# Editing a minibinder against an outer membrane beta-barrel protein

The target was an outer membrane protein beta-barrel domain-containing protein from a Gammaproteobacteria bacterium: MKKLGWFIVLVLISSASMAVEKVRNLNTYLGGGVGVSKDVILDKFYNETVVSGKIFAGATYNTFSALEVSYAYLGSFANGNVKEHAVALNLVAFAPLTDAFRLIAKAGMYYYQLDVSGTKTNDNEITYGLGLKYNVDYHHAIRGEWERYKSLGGSDVDMYSVSYSLRFGNP

The starting binder had 73 residues: GPIPPEYRAGYLLFFLIIFFIVYYSDDDSPERRRRKRNYLEKLAKVLADDAEDNPENEEILKKALEYIAELKQ

A model of the two together, with the target as the first chain:
Amino acid sequence: MKKLGWFIVLVLISSASMAVEKVRNLNTYLGGGVGVSKDVILDKFYNETVVSGKIFAGATYNTFSALEVSYAYLGSFANGNVKEHAVALNLVAFAPLTDAFRLIAKAGMYYYQLDVSGTKTNDNEITYGLGLKYNVDYHHAIRGEWERYKSLGGSDVDMYSVSYSLRFGNP
Amino acid sequence: GPIPPEYRAGYLLFFLIIFFIVYYSDDDSPERRRRKRNYLEKLAKVLADDAEDNPENEEILKKALEYIAELKQ
């Protein structure tokens, strides 16, 4: 309850500030990437980094903030016995570092599926991450990100990814 | 300030998210320890059920049981 309460408060504050009259020219973006993941508990036993991937779509409110939905396949662990999926909704901040580089900070809620040898468990938890965005031009960017999916069935899962994003709309 | 107003809002949001990350990054509550233990017990049962043909699973099961005992303290 306390963790969900903080997330709800953050989402509500962000939603209120996004309900401004500038909806007319909302820029959207799509992207996808590949990366590696570690399940923090399973890493103690299997010493395993696995291949993972994600796709995402977002809508920018302005040049520094966005709401982003994503799907991630976090990987197959423990010789295929543990498979992990996530769908996330994140509030994203893009802080300008230079003309081409933006720092990324994101936080939100995700819904996971944990499959342990065919037994599936689903629930909601929080996720957050940090990264760096390199704007090749107005439409094209490369992102490097670390993301933590908290308490996925009881374990934290870290994902490190490189992704490409395509922004729609005009400058 | 010298920073444009829209950039100011972006930096405020960025640092609010950083604060959120820091607040939630170190979590060793009794409830979290119990959830970790339950996850490991589920994994140990699966490994035990399949263990007779795979010596690696027996070694992993031993490590998991040791960690479960550690979490109970």
């Amino acid at each position: 309850m306390k963790k969900l309460g903080w997330f709800i408060v953050l989402v509500l504050i962000s939603s209120a500030s996004m309900a401004v009259e500038k909806v007319r020219n909302l820029n959207t973006y799509l992207g996808g990437g590949v990366g590696v993941s570690k399940d923090v508990i399973l890493d103690k036993f299997y010493n395993e980094t696995v291949v993972s991937g994600k796709i995402f779509a977002g809508a920018t409110y302005n040049t520094f903030s966005a709401l982003e939905v994503s799907y991630a396949y976090l990987g197959s662990f423990a010789n295929g016995n543990v498979k992990e999926h996530a769908v996330a909704l994140n509030l994203v901040a893009f802080a300008p570092l230079t003309d081409a580089f933006r720092l990324i900070a994101k936080a939100g809620m995700y819904y996971y599926q944990l499959d342990v040898s065919g037994t599936k468990t689903n629930d909601n938890e929080i996720t957050y991450g940090l990264g760096l965005k390199y704007n090749v031009d107005y439409h094209h960017a490369i992102r490097g990100e670390w993301e933590r999916y908290k308490s996925l069935g009881g374990s934290d899962v870290d994902m490190y990814s490189v992704s490409y994003s395509l922004r729609f709309g005009n400058p | 300030g010298p920073i444009p107003p829209e950039y100011r809002a972006g930096y405020l949001l960025f640092f609010l998210i950083i604060f959120f990350i820091v607040y939630y990054s170190d979590d060793d509550s009794p409830e979290r320890r119990r959830r970790k233990r339950n996850y490991l017990e589920k994994l140990a049962k699966v490994l035990a059920d399949d263990a007779e043909d795979n010596p690696e699973n027996e070694e992993i099961l031993k490590k998991a049981l040791e960690y479960i005992a550690e979490l109970k303290q």

All structures and binding effects described here were predicted by a model, not observed in experiments.

Binder helix 1 lay across a largely nonpolar face of the target's strands, including Ala93, Ala105 and Leu130. Helix 2 met target Ile41, Leu42 and Leu114 beside a charged region around Glu125, and helix 3 rested on target Phe45. Each round edited the baseline, the best design so far.

## Round 1: p.Asn57Phe

Binder Asn57, in helix 3, only grazed target Tyr46. Changing it to phenylalanine seemed not to matter for predicted binding, and the baseline stayed. The ring found no lasting partner, which probably explained the indifference.

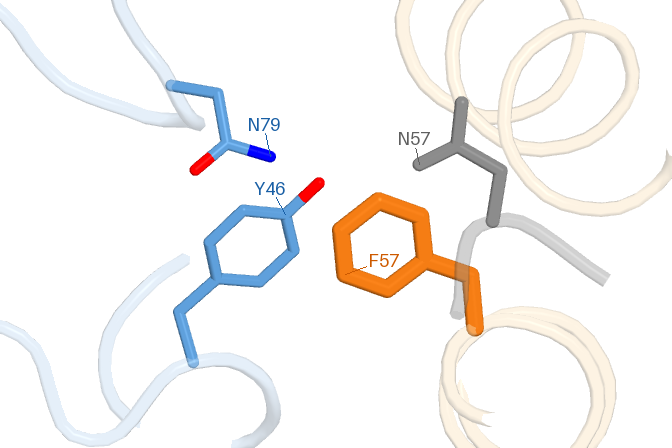
p.Asn57Phe near target Tyr46 and Asn79, with the old side chain gray, the new one orange and target residues blue. Here and below, any dashes link polar atoms that lie close in one sampled model; the text follows the consensus of the predictions, so the two can differ.

## Round 2: p.Ile60Arg

Binder Ile60, in helix 3, lay against target Tyr46. With arginine there, the predicted grip was tighter, and the edit was kept. Arg60 touched target Phe45 and Tyr46 and hydrogen-bonded to the Phe45 backbone. Its long stem probably preserved nonpolar packing while its tip added a bond that isoleucine cannot make.

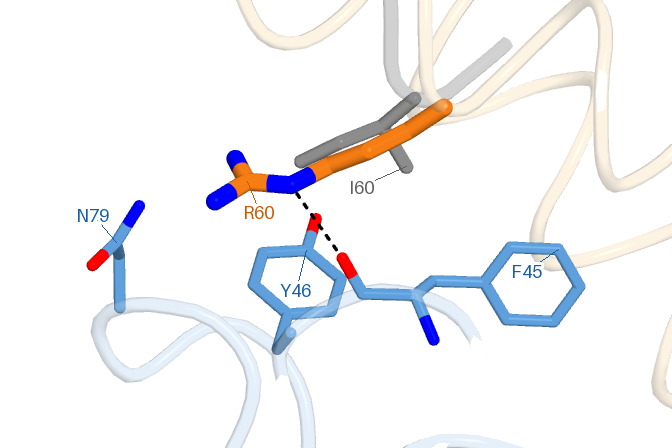
p.Ile60Arg near target Phe45, Tyr46 and Asn79.

## Round 3: p.Glu6Ala, p.Tyr7Phe, p.Ile21Arg, p.Lys42Thr

In binder helix 1, Glu6 brushed target Thr63 and Phe64, Tyr7 met target Pro96, and Ile21 covered target Tyr128 and Leu130. In helix 2, Lys42 hydrogen-bonded to target Thr121. Of baseline and variant, the better predicted binder was the baseline.

The binder shifted: Ala6 and Arg21 had no steady partners, Phe7 met target Met18, and Thr42 met target Val116. Arginine's charge may have suited the nonpolar strand face poorly, although no edit was isolated.

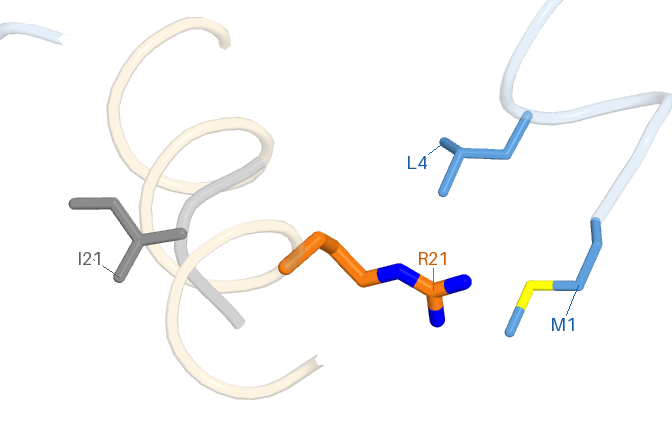
p.Ile21Arg near target Met1 and Leu4, with the old binder overlaid on the new pose.

## Round 4: p.Ala9Tyr, p.Ile17Tyr

In helix 1, binder Ala9 touched target Phe64, and binder Ile17 touched target Ala105 and Lys106. The paired tyrosines seemed to hurt predicted binding and were dropped. Tyr9 made no stable contact, while Tyr17 reached target Leu91 and bonded to the Ala107 backbone. The binder moved, losing its hydrogen bond to target Pro96, perhaps because the rings were too bulky.

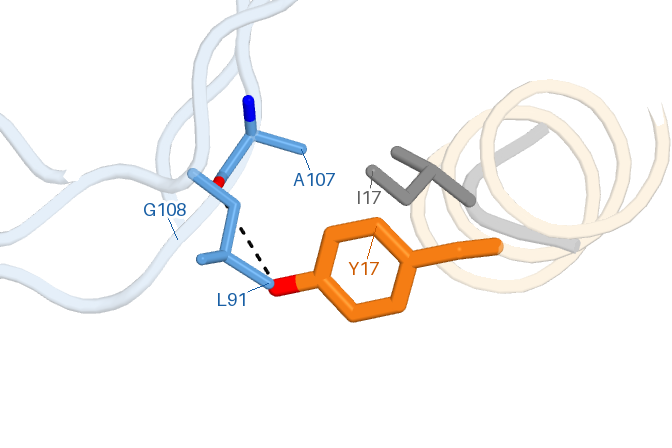
p.Ile17Tyr near target Leu91, Ala107 and Gly108, with the old binder overlaid on the new pose.

## Round 5: p.Ile17Met, p.Tyr39Asn

Binder Ile17, on target Ala105 and Lys106, changed together with helix 2's Tyr39, which hydrogen-bonded to target Asp39 amid Ile41, Leu42, Leu114 and Ser155. The modelled grip was far looser, so the baseline stood.

Met17 spread across more of the strands, while Asn39 kept target Leu114 and bonded to the Gly153 backbone. Losing the ring's packing plausibly outweighed these gains, though methionine could also have contributed.

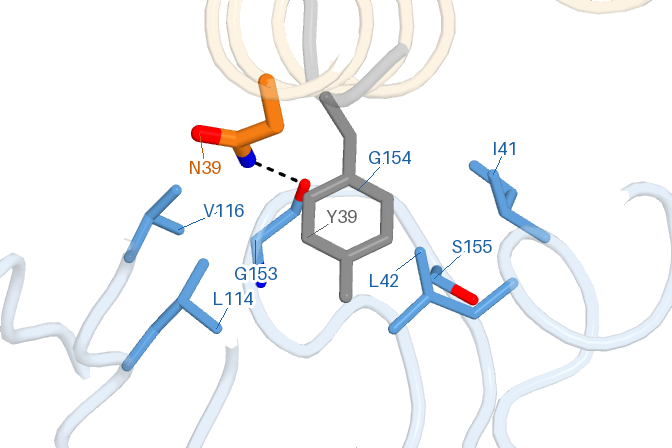
p.Tyr39Asn near target Ile41, Leu42, Leu114 and Gly153.

## Round 6: p.Tyr11Asn, p.Lys36Asp

Binder Tyr11 covered target Ala95 and Pro96, hydrogen-bonding to the latter's backbone, and binder Lys36 leaned on target Ile41. The baseline was by far the better predicted binder and remained. Asn11 lost its hold, while Asp36 still touched target Ile41. The missing ring, the reversed charge or both could have been responsible.

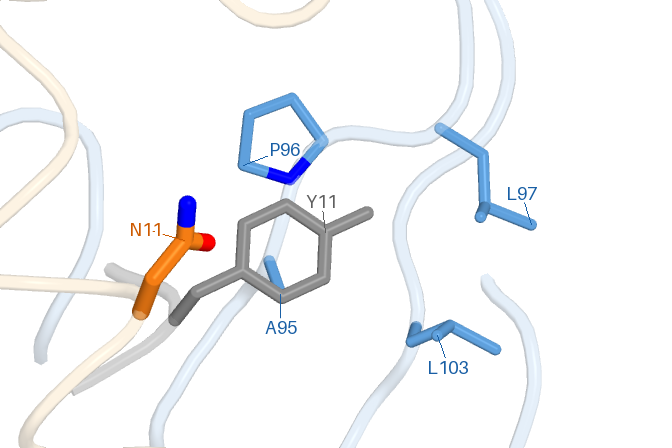
p.Tyr11Asn near target Ala95 and Pro96.

## Round 7: p.Tyr11Phe, p.Tyr24Phe

These edits removed hydroxyls from binder Tyr11, bonded to target Pro96, and binder Tyr24, resting on target Ile126. They made little difference to predicted binding and were not kept. Phe24 switched to target Gly5 and Val9. Phe11 still covered target Ala95 and Pro96, suggesting that the ring mattered more than the hydrogen bond.

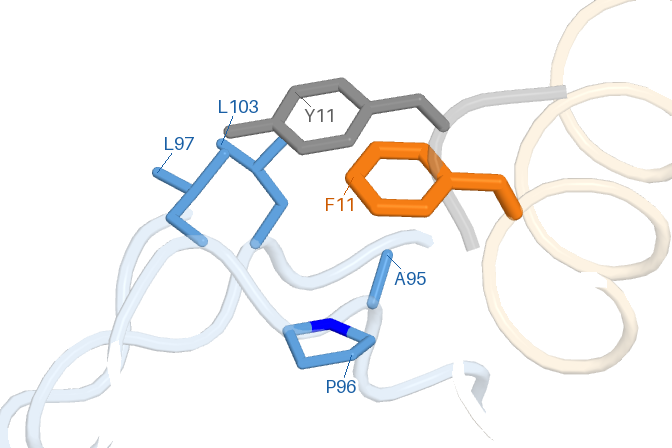
p.Tyr11Phe near target Ala95 and Pro96.

## Round 8: p.Leu13Ser, p.Ser25Asn, p.Arg32Val, p.Lys36Arg

On the binder, Leu13 touched target Ser65 and Ala93, Ser25's backbone bonded to target Lys150, Arg32 paired with target Glu125, and Lys36 met target Ile41. The predicted grip was about as tight as before, leaving the baseline unchanged.

Ser13 and Val32 made only glancing contacts and Asn25 none that lasted, but Arg36 hydrogen-bonded to the target Gly154 backbone. Gains may have offset losses.

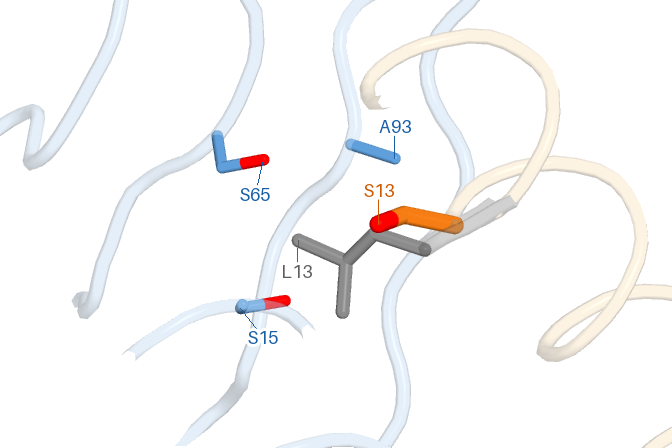
p.Leu13Ser near target Ser15, Ser65 and Ala93, with the old binder overlaid on the new pose.

## Round 9: p.Tyr11Phe, p.Ala64Gly

Binder Tyr11 lay on target Ala95 and Pro96, and helix 3's Ala64 on target Phe45. The baseline was predicted to bind better and was retained. In a shifted pose, Phe11 kept only target Ala95, and Gly64 scarcely reached target Phe45. Since round 7 had tolerated Phe11, suspicion fell on glycine, which removes a methyl group and tends to destabilize helices.

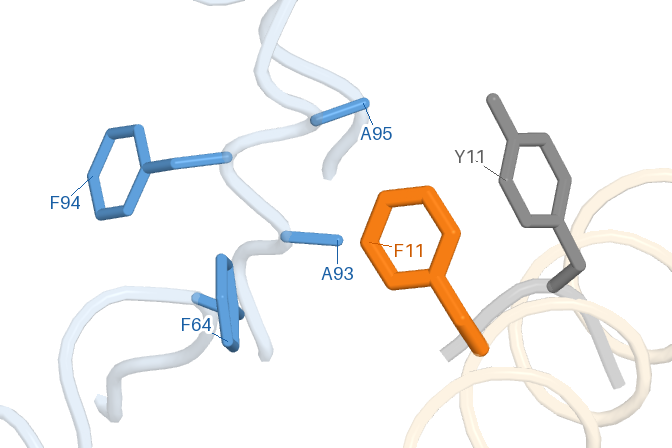
p.Tyr11Phe near target Phe64 and Ala95, with the old binder overlaid on the new pose.

## Round 10: p.Tyr39Phe, p.Lys42Ala

Binder Tyr39 and Lys42 hydrogen-bonded to target Asp39 and Thr121, respectively. Together, the edits seemed to help predicted binding and entered the baseline.

Both bonds disappeared. Phe39 nestled among target Ile41, Leu42, Val82, Leu114 and Val116, and Ala42 also touched target Val116. Binder Arg32 exchanged target Glu125 for Asp156. This hydrophobic patch probably suited nonpolar partners, though neither edit was tested alone.

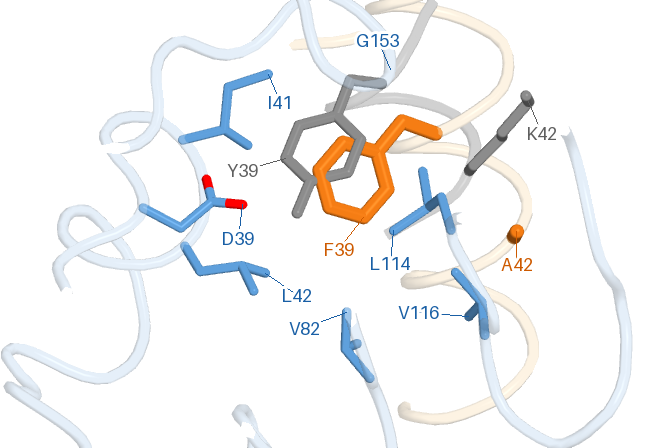
p.Tyr39Phe and p.Lys42Ala near target Ile41, Leu42, Leu114 and Val116.

## Round 11: p.Tyr7Glu, p.Tyr24His, p.Arg35Lys, p.Val46Met

Binder Tyr7, Tyr24 and Val46 touched target Pro96, Ile126 and Asn81, respectively. Binder Arg35 formed salt bridges with target Asp123 and Glu125 and bonded to Ser151. The computed grip tightened, and all four edits were carried forward.

Glu7 and His24 kept the old partners, and Lys35 kept the salt bridges but lost the bond to target Ser151. Met46 additionally reached target Ser117. That longer reach may have helped, but the contacts did not clearly explain the gain.

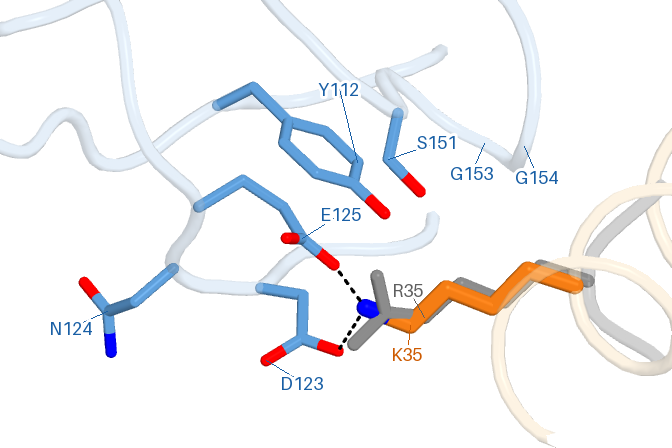
p.Arg35Lys near target Asp123, Glu125 and Ser151.

## Round 12: p.Ile17Val, p.Ile21Val, p.Lys35Gln, p.Leu43Lys

Binder Ile17 and Ile21 lay on the target's strands, Lys35 paired with target Asp123 and Glu125, and Leu43 touched target Leu42 and Phe45. Of the two designs, the baseline was much the better predicted binder and stayed. The variant could not be placed reliably, so its contacts were unknown. Shorter nonpolar side chains, lost charge pairing and a charge in a hydrophobic patch were all possible causes.

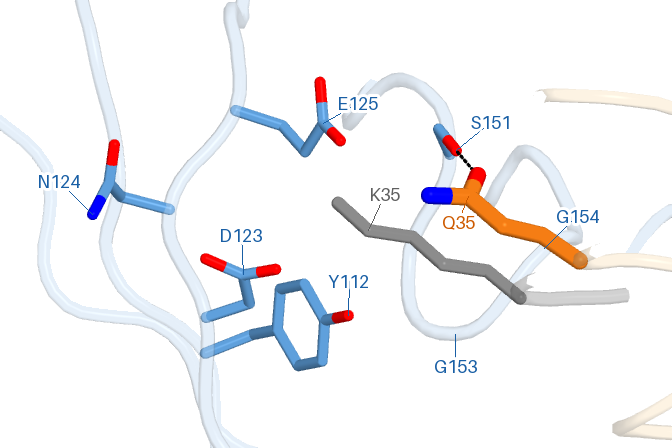
p.Lys35Gln with target Asp123 and Glu125.

## Round 13: p.Leu16Gly, p.Ser25Ala

Binder Leu16 had no regular target partner, and Ser25, in a binder loop, skimmed target Tyr128 and Lys150. The edits seemed neutral for predicted binding and were left out. Gly16 remained unengaged, while Ala25 bonded to target Lys150 through its backbone. Neither original side chain appeared important to the interface.

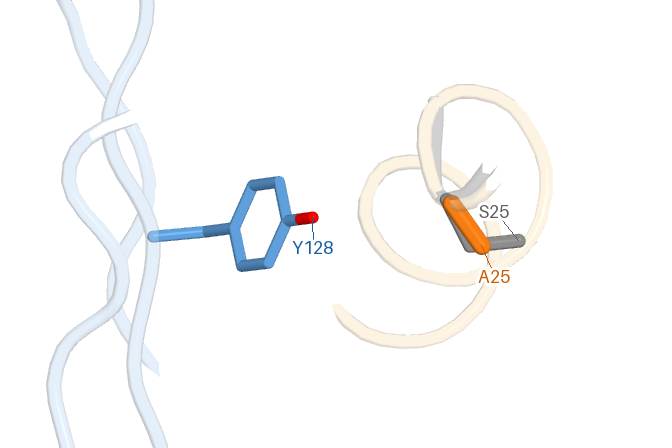
p.Ser25Ala near target Tyr128.

## Round 14: p.Glu6Pro, p.Arg32Tyr, p.Leu43Val, p.Ala64Val

On the binder, Glu6 touched target Phe64, Arg32 bonded to target Gly154 and Asp156, and Leu43 and Ala64 both met target Phe45. The predicted grip loosened, and the variant was discarded.

Pro6 only brushed its partner, and Tyr32 traded the salt bridge for a hydrogen bond to target Glu125. Val43 lost target Phe45, which Val64 retained. Any of these losses might have contributed.

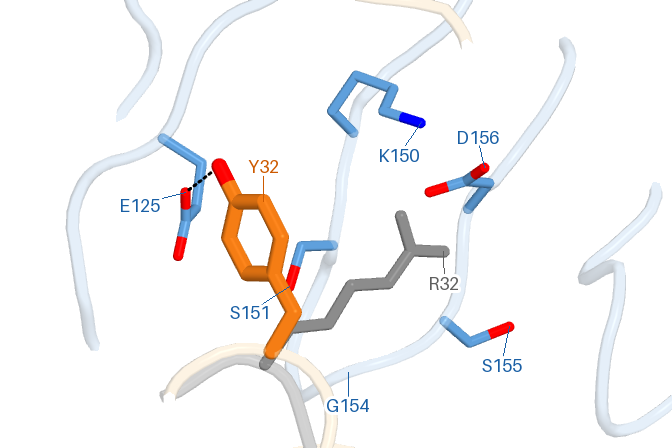
p.Arg32Tyr near target Glu125, Ser151 and Asp156.

## Round 15: p.Tyr67Phe

Binder Tyr67, in helix 3, rested against target Lys44. Neither design emerged as the better predicted binder, so the baseline held. Phe67 touched target Lys44 and Phe45, suggesting that the hydroxyl was dispensable.

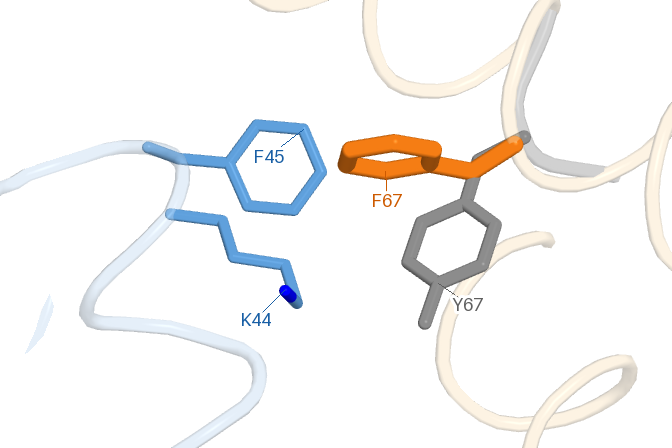
p.Tyr67Phe near target Lys44 and Phe45.

## Round 16: p.Ala42Arg, p.Ala64Val

Binder Ala42 and Ala64 touched target Val116 and Phe45, respectively. Enlarging both seemed not to affect predicted binding, and neither edit was adopted. Both contacts persisted, and Arg42 added hydrogen bonds to target Thr121 and the Leu114 and Thr119 backbones. The cost of shedding water and immobilizing arginine may have cancelled their benefit.

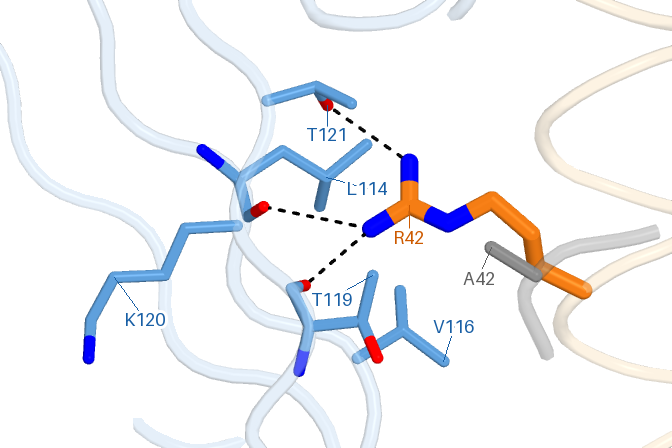
p.Ala42Arg near target Leu114, Val116, Thr119 and Thr121.

## Round 17: p.Glu7Leu

Binder Glu7 lay against target Pro96. With leucine, the modelled grip was no tighter or looser, and glutamate stayed. Leu7 made the same contact, which apparently depended little on charge.

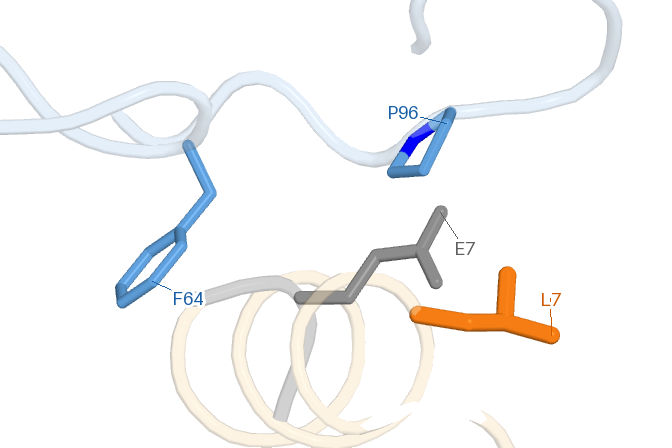
p.Glu7Leu near target Phe64 and Pro96.

## The resulting design

The best design came from round 11 and combined p.Tyr7Glu, p.Tyr24His, p.Arg35Lys, p.Tyr39Phe, p.Lys42Ala, p.Val46Met and p.Ile60Arg. It was predicted to bind far better than the start, with a confidently modelled interface.

Its sequence was: GPIPPEERAGYLLFFLIIFFIVYHSDDDSPERRRKKRNFLEALAKMLADDAEDNPENEERLKKALEYIAELKQ

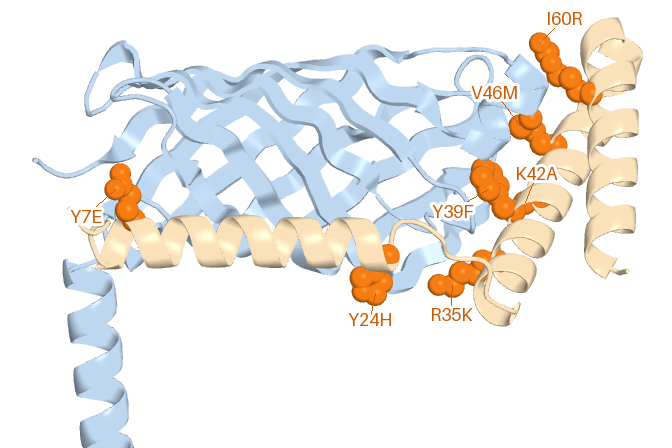
The final complex, with the target pale blue, the binder pale orange and side chains differing from the start as orange spheres.

## What the predictions favored

Against the target's strands, the predictions favored a nonpolar helix 1, with a ring at binder position 11 and isoleucines at 17 and 21. Binder Phe14, Ile18 and Phe20 completed this face but were never varied.

In helix 2, they favored binder Phe39 and Leu43 in the hydrophobic patch around target Leu42, with binder Ala42 and Met46 alongside and a positive side chain at 35 facing target Asp123 and Glu125. In helix 3, binder Arg60 and alanine or valine at 64 suited target Phe45. Only the gain from Arg60 was isolated; the other preferences were inferred from grouped edits.

Extra contacts alone did not ensure stronger predicted binding. The changes to avoid, judging from the variants predicted to bind worse, were asparagine at binder position 11 or 39, bulky rings at 9 and 17, positive charge at 21 or 43, and glycine at 64.